Q: What surface of the target does this nanobody cover?

A: It covers several strands and neighboring loops of an ABM domain-containing protein from Lacticaseibacillus, a patch mixing hydrophobic and acidic side chains. All structures and binding outcomes here are computed, not measured.

Q: The target sequence is: MTNRIQTVFGTQAVLRTLLHNQDQQFLLAPSNHGADYALLDLSGTGKYAMPVSYRPIILTGQVALNEYIHFMHFGLTSDDVAVFEANMAKLIDQRDQYPGVGMMCLMREEGPEVNYMLMTSWLRGSNYFALKTTPAFKPLQAFTNRAASANGYFETGYKVVDPATLN

The starting nanobody, numbered sequentially rather than by an antibody scheme, is: QVQLVESGGGLVQAGGSLRLSCAASGFTKNVWRMEWYRQAPGKEREGVASISGSGHGTRYADSVKGRFTISRDNAKNTVYLQMNSLKPEDTAVYYCNVKLRLEGSGLSAYWGQGTQVTVSA

Folding the sequences together gives this model.
Amino acid sequence: MTNRIQTVFGTQAVLRTLLHNQDQQFLLAPSNHGADYALLDLSGTGKYAMPVSYRPIILTGQVALNEYIHFMHFGLTSDDVAVFEANMAKLIDQRDQYPGVGMMCLMREEGPEVNYMLMTSWLRGSNYFALKTTPAFKPLQAFTNRAASANGYFETGYKVVDPATLN
Amino acid sequence: QVQLVESGGGLVQAGGSLRLSCAASGFTKNVWRMEWYRQAPGKEREGVASISGSGHGTRYADSVKGRFTISRDNAKNTVYLQMNSLKPEDTAVYYCNVKLRLEGSGLSAYWGQGTQVTVSA
């Protein structure tokens, strides 16, 4: 079985036409006004024209409809790989201690660059922001600074849409 | 304000080559990806090629691999699509797209108006 996660960005109207697997495809509505929607595909078998594809390194928990999802993108260098992955593993190992947590997934983008995505899901966005204030988050904050100074850092927030509510 | 202007389209015989250009303005260092898409008559718009903000990560649709090359000139803020060994099925309007990291949080896409490529048998 392929171990690949795919994302596709676009409008709600276009992306909803790509949904055909309710258990492994998720339509994500952006929290930031004016931002694109995303489609998250956990199956590894999606046929998309121009997906962003990732190899999951650590995947634990489940994503559910109506939850908050946060993507953190880290453009790092090869010197950062071992230390970054070790610190993310420590953060993820404590998953069950984070109130409202769903899925936590560290993944590396396919291709020549050292690009990581940390995907986390939460019952509510406030759960994510509460994690950001804890000591557990401090090592991650250091890597957001490293990525911003290297190949870029950004984050996006979404709500998982229940496609049945779109009629 | 973000603006994308495509050029370099035209009529070419099968087996020929064209080079598309997309001149971009209205942003600086917040580019996540620049991409080419195409739309043939009666078909949906499809992705063709993608290049990362650094210029080193490239991706191609299977139908164009080995024939098309995406590249970027950061000094001119311009992305190119070199199209070789063109086929009649490559006939389409080609669109430039940029995905920008929004200040704060978010990712947004901007589109050019497109340039026509016609490949005759």

Each variant is made from the template, the best design so far, and compared with it. What comes of mutating binder glycine 47 to aspartate and serine 105 to glutamine?

A: A large predicted loss. Framework Gly47 lies lightly against target Ala49 and Met50, while Ser105 in CDR3 hydrogen-bonds to target Asn32 and Glu155. The variant cannot be placed reliably, and neither mutation can be singled out.

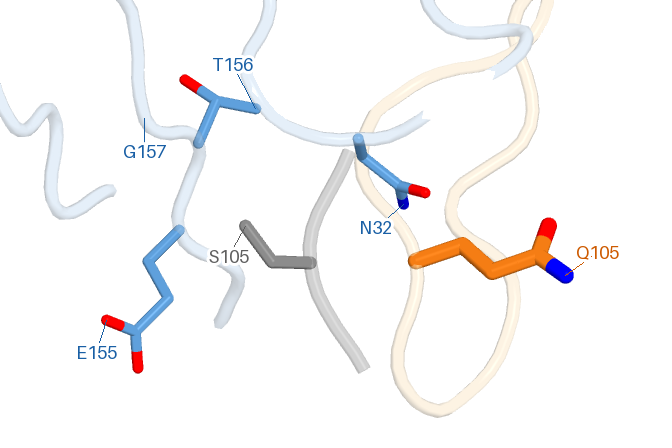
Serine 105 to glutamine, overlaid on the template pose, with the old side chain gray, the new orange, and target Asn32, Glu155, Thr156 and Gly157 blue. In every panel, a dashed line is a polar contact in that particular model; the text follows the consensus of the predictions, so the two can differ.

Q: What about glutamate 103 to proline in CDR3?

A: It is predicted to be harmless, without displacing the template. Glu103 only grazes target Asn32 and proline makes no lasting contact, so there seems little to lose.

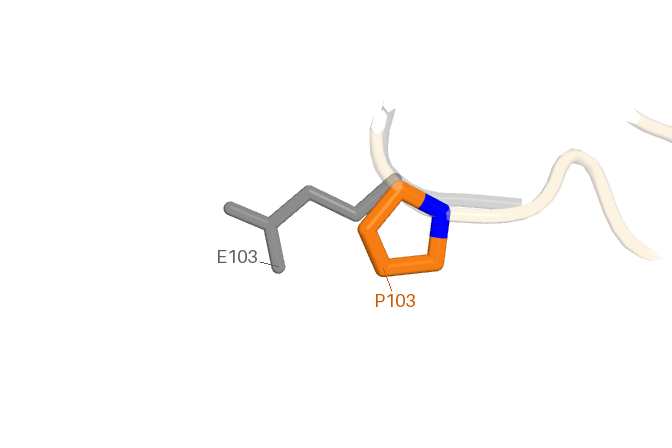
Glutamate 103 to proline, with no target residue near enough to draw.

Q: And lysine 99 to methionine, also in CDR3?

A: This is computed to be favorable and becomes the template. Lysine scarcely reaches target Phe9, whereas methionine packs against it; an uncharged side chain probably suits that ring better. Binder Trp32, Arg33 and Tyr37 add packing on target His73, Val52 and Ala49 respectively, although CDR3 loses its hydrogen bonds to target Glu155.

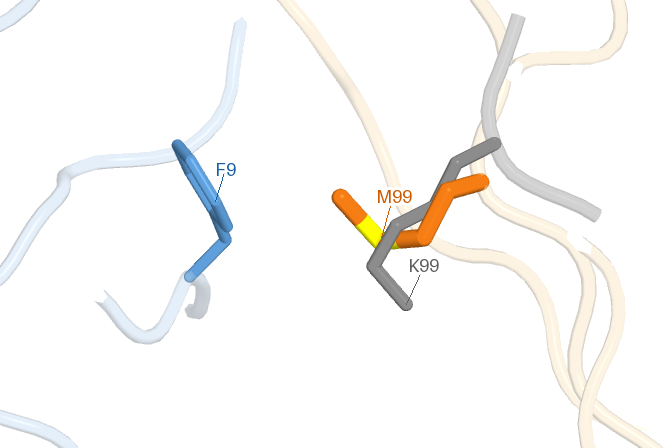
Lysine 99 to methionine beside target Phe9.

Q: Serine 54 to tyrosine with serine 108 to histidine?

A: The modelled interaction gets weaker. In CDR2, position 54 trades a hydrogen bond to target Glu113 for packing on target Asn151. In CDR3, position 108 gives up its hydrogen bond to target Asp36 for contacts with target Gly34 and Ala35. Losing these bonds to acidic side chains may outweigh the new packing.

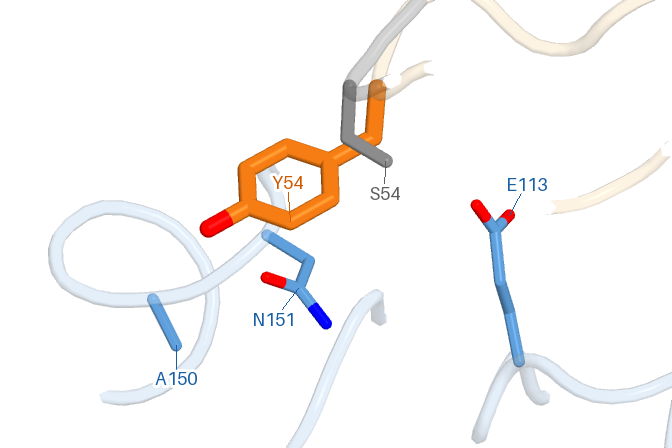
Serine 54 to tyrosine with target Glu113, Ala150 and Asn151.

Q: How do valine 48 to histidine and serine 108 to proline fare?

A: Together they are predicted to be very damaging. Framework position 48 only brushes target Met50 either way. Proline has no hydrogen-bond donor and drops the bond to target Asp36, while packing on target Ala49, Met50 and His73 is lost elsewhere. Either mutation could be responsible.

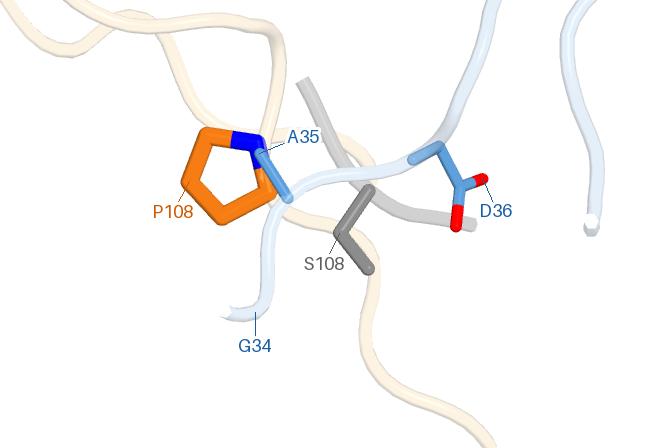
Serine 108 to proline with target Gly34, Ala35 and Asp36.

Q: What does glycine 47 to tyrosine do alone?

A: It is computed to be strongly unfavorable. In this template, Gly47 forms a backbone-to-backbone hydrogen bond with target Ala49. With tyrosine no dependable binding arrangement emerges, perhaps because such a close approach leaves no room for a side chain.

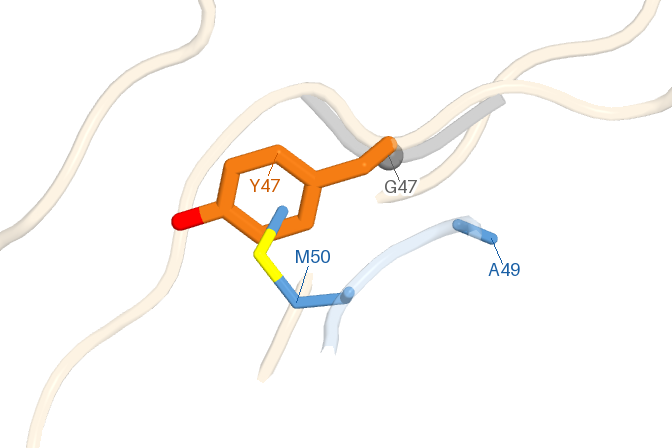
Glycine 47 to tyrosine, overlaid on the template pose, with target Ala49 and Met50.

Q: And glycine 47 to methionine?

A: The modelled interaction gets much weaker. The bond to target Ala49 disappears, and binder Glu35 and Ser50 leave target Met50. Binder Arg45 and Trp111 now meet this loop, suggesting that the nanobody has shifted.

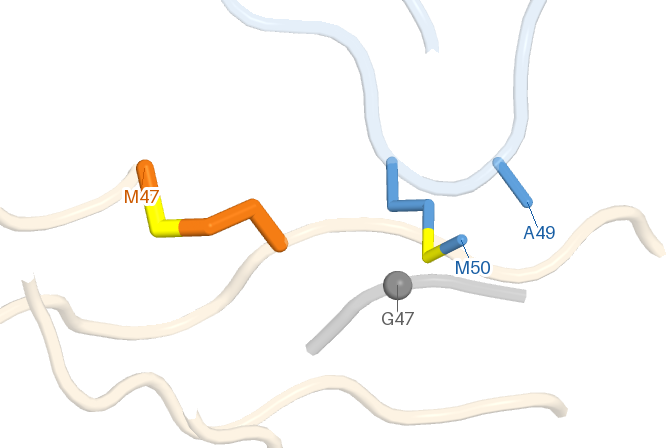
Glycine 47 to methionine with target Ala49 and Met50.

Q: What follows from leucine 102 to serine plus glycine 106 to arginine in CDR3?

A: The predicted loss is large. Leu102 rests against target Ala35, a nonpolar contact that the small, polar serine does not keep. Arg106 packs against target Asn32, but binder Glu103 loses its backbone bond to that residue. The two effects cannot be separated.

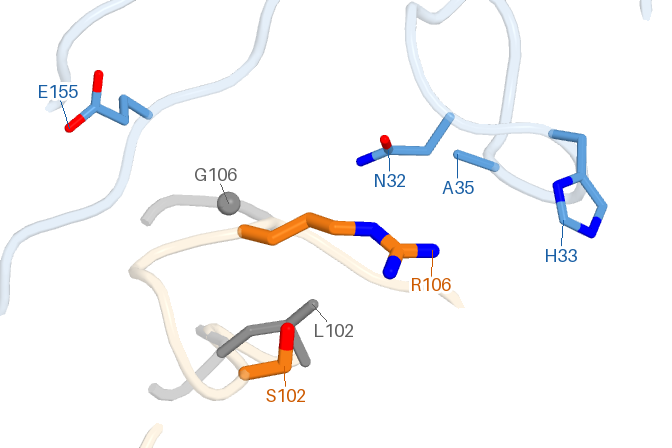
Leucine 102 to serine and glycine 106 to arginine, with the template overlaid on the new pose, near target Asn32, His33, Ala35 and Glu155.

Q: How about glycine 47 to leucine?

A: It is predicted to be severely damaging. Leucine only skims target Ala49, without the backbone bond. Binder Glu35 and Ser50 lose their packing on target Met50, and binder Arg59 its bond to target Pro51, consistent with crowding at this loop.

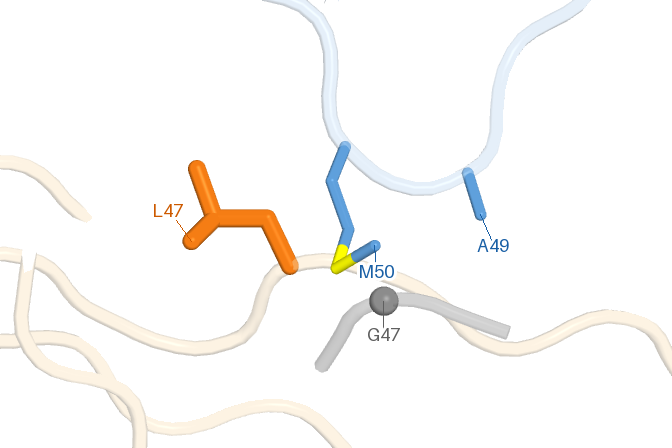
Glycine 47 to leucine with target Ala49 and Met50.

Q: Serine 50 to threonine together with leucine 107 to glycine?

A: That brings a large predicted loss, with no trustworthy model of the complex. Ser50 in CDR2 sits against target Met50, while Leu107 in CDR3 nestles among target Phe9, Phe154 and Thr156. Glycine would remove that hydrophobic packing, though threonine may also contribute.

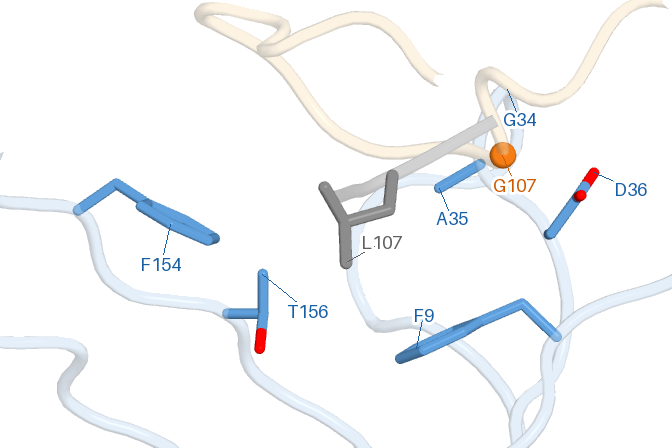
Leucine 107 to glycine, overlaid on the template pose, with target residues including Phe9, Asp36, Phe154 and Thr156.

Q: What about serine 105 to asparagine and leucine 107 to asparagine?

A: The pair is computed to be highly unfavorable, and its placement is uncertain. In the template, Ser105 hydrogen-bonds to target Asn32 and Gly157. At 107, asparagine is near leucine's size, but its polar amide probably suits the target's phenylalanines poorly. Neither mutation is tested alone.

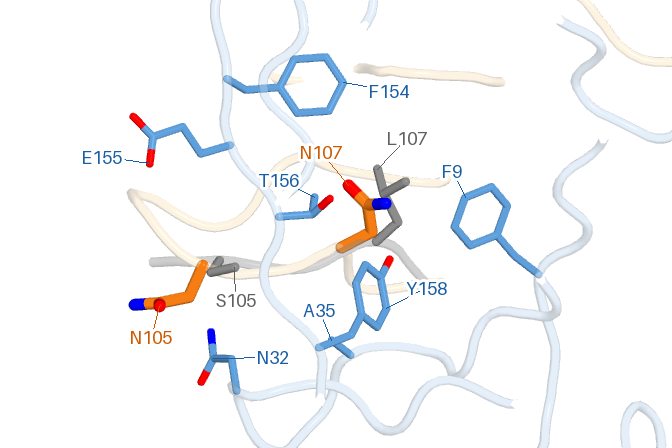
Serine 105 to asparagine and leucine 107 to asparagine, with target residues including Phe9, Asn32 and Phe154.

Q: And glycine 47 to tyrosine with leucine 102 to glutamate?

A: This is another large predicted loss, without a reliable pose. Glutamate puts a charge where leucine meets target Ala35, but Tyr47 alone is already predicted to be very damaging, so this says little about position 102.

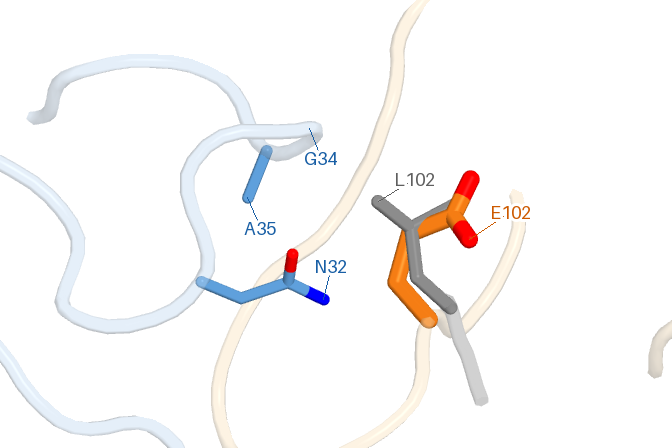
Leucine 102 to glutamate, overlaid on the template pose, with target Asn32, Gly34 and Ala35.

Q: Glycine 47 to serine with serine 108 to isoleucine?

A: The modelled interaction becomes far weaker. Isoleucine lies against target Asp36 but cannot replace serine's hydrogen bond. Ser47 loses the bond to target Ala49, and the same contacts with target Met50 and Pro51 vanish as with Leu47, hinting that even a small side chain is too much.

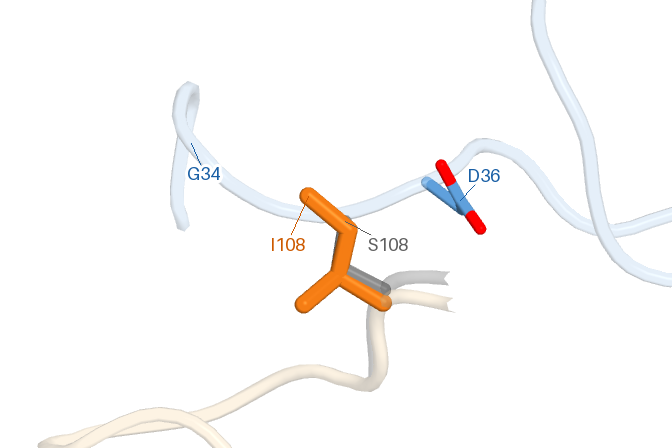
Serine 108 to isoleucine with target Gly34 and Asp36.

Q: What does serine 105 to glycine do?

A: It gives a predicted gain and joins Met99 in the template. Glycine keeps the backbone bond to target Asn32 but loses serine's bond to target Gly157, and binder Glu103 loses its bond to target Asn32. The contacts do not explain this gain.

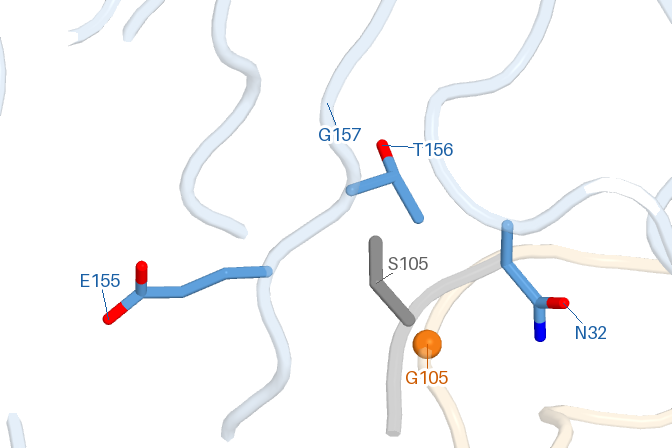
Serine 105 to glycine with target Asn32, Glu155, Thr156 and Gly157.

Q: How do serine 52 to threonine and serine 108 to lysine fare?

A: The pair is predicted to be advantageous, and both are carried forward. In CDR2, threonine keeps the hydrogen bond to target Glu113 and, larger by a methyl group, also packs against it. Positively charged lysine turns the hydrogen bond with target Asp36 into a salt bridge. Either or both could account for the gain.

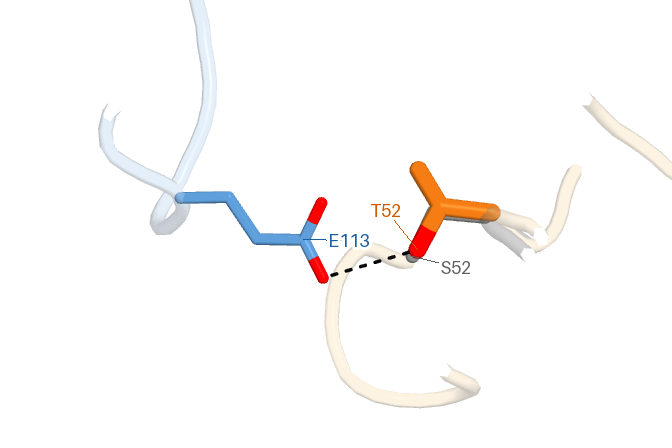
Serine 52 to threonine beside target Glu113.

Q: And threonine 52 to histidine with lysine 108 to asparagine?

A: They are computed to be strongly unfavorable together. Histidine loses target Glu113 and merely brushes target Asn115. Asparagine bonds to the backbone of target Gly34 but, being neutral, forms no salt bridge with target Asp36. Poorer pairing with both acids is a plausible cause.

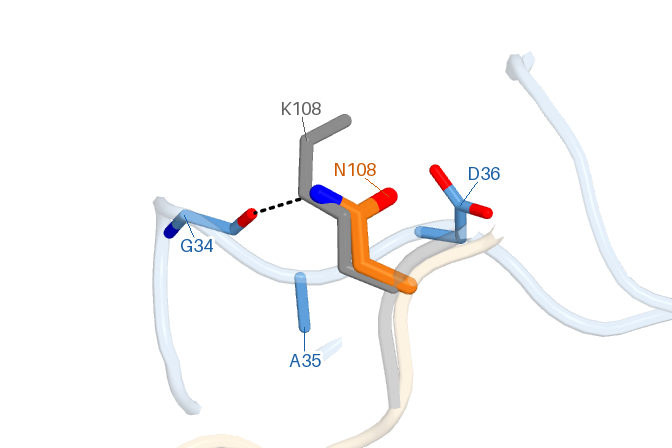
Lysine 108 to asparagine with target Gly34, Ala35 and Asp36.

Q: What about alanine 109 to serine in CDR3?

A: It is predicted to be tolerated, and the template stays. The backbone bond to target Asp36 persists and the new hydroxyl also bonds there, perhaps adding little to a residue already well partnered.

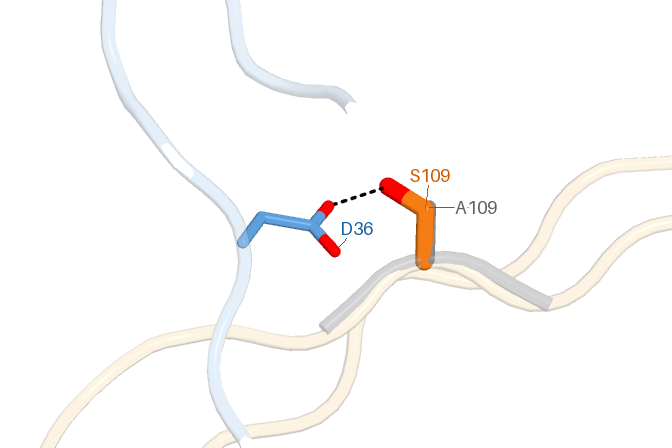
Alanine 109 to serine beside target Asp36.

Q: Which design is best overall?

A: The one combining serine 52 to threonine, lysine 99 to methionine, serine 105 to glycine and serine 108 to lysine. It shows a large predicted gain over the start, with a confidently modelled interface.

Its sequence is: QVQLVESGGGLVQAGGSLRLSCAASGFTKNVWRMEWYRQAPGKEREGVASITGSGHGTRYADSVKGRFTISRDNAKNTVYLQMNSLKPEDTAVYYCNVMLRLEGGGLKAYWGQGTQVTVSA

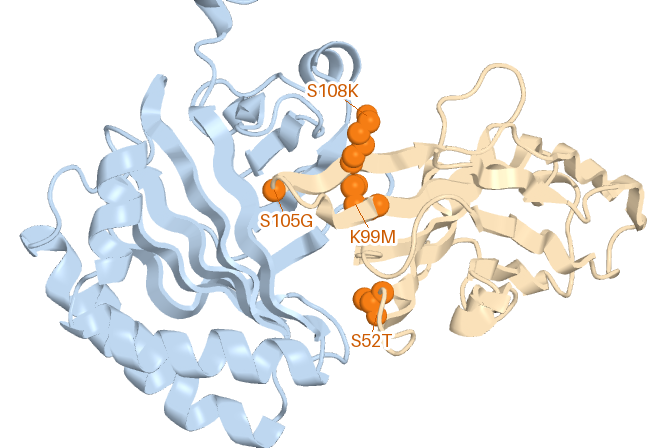
The final complex, with the target pale blue, the binder pale orange and side chains differing from the start as orange spheres.

Q: What does this target want from a binder?

A: The predictions favor hydrophobic side chains at binder Trp32, Met99 and Leu107, covering the patch around target Phe9 and Phe154, with binder Leu102 against target Ala35. They favor small hydroxyl-bearing residues at binder 52 and 54 for target Glu113, a positive charge at binder 108 for target Asp36, and glycine at binder 105. Trp32 is never varied, and the evidence for 52, 54, 102, 107 and 108 comes from paired mutations.

They argue against making binder 107 small or polar, or trading bonds to the target's acids for bulk. Most consistently, they favor keeping binder Gly47, where having no side chain appears to let the framework lie close against target Ala49 and Met50.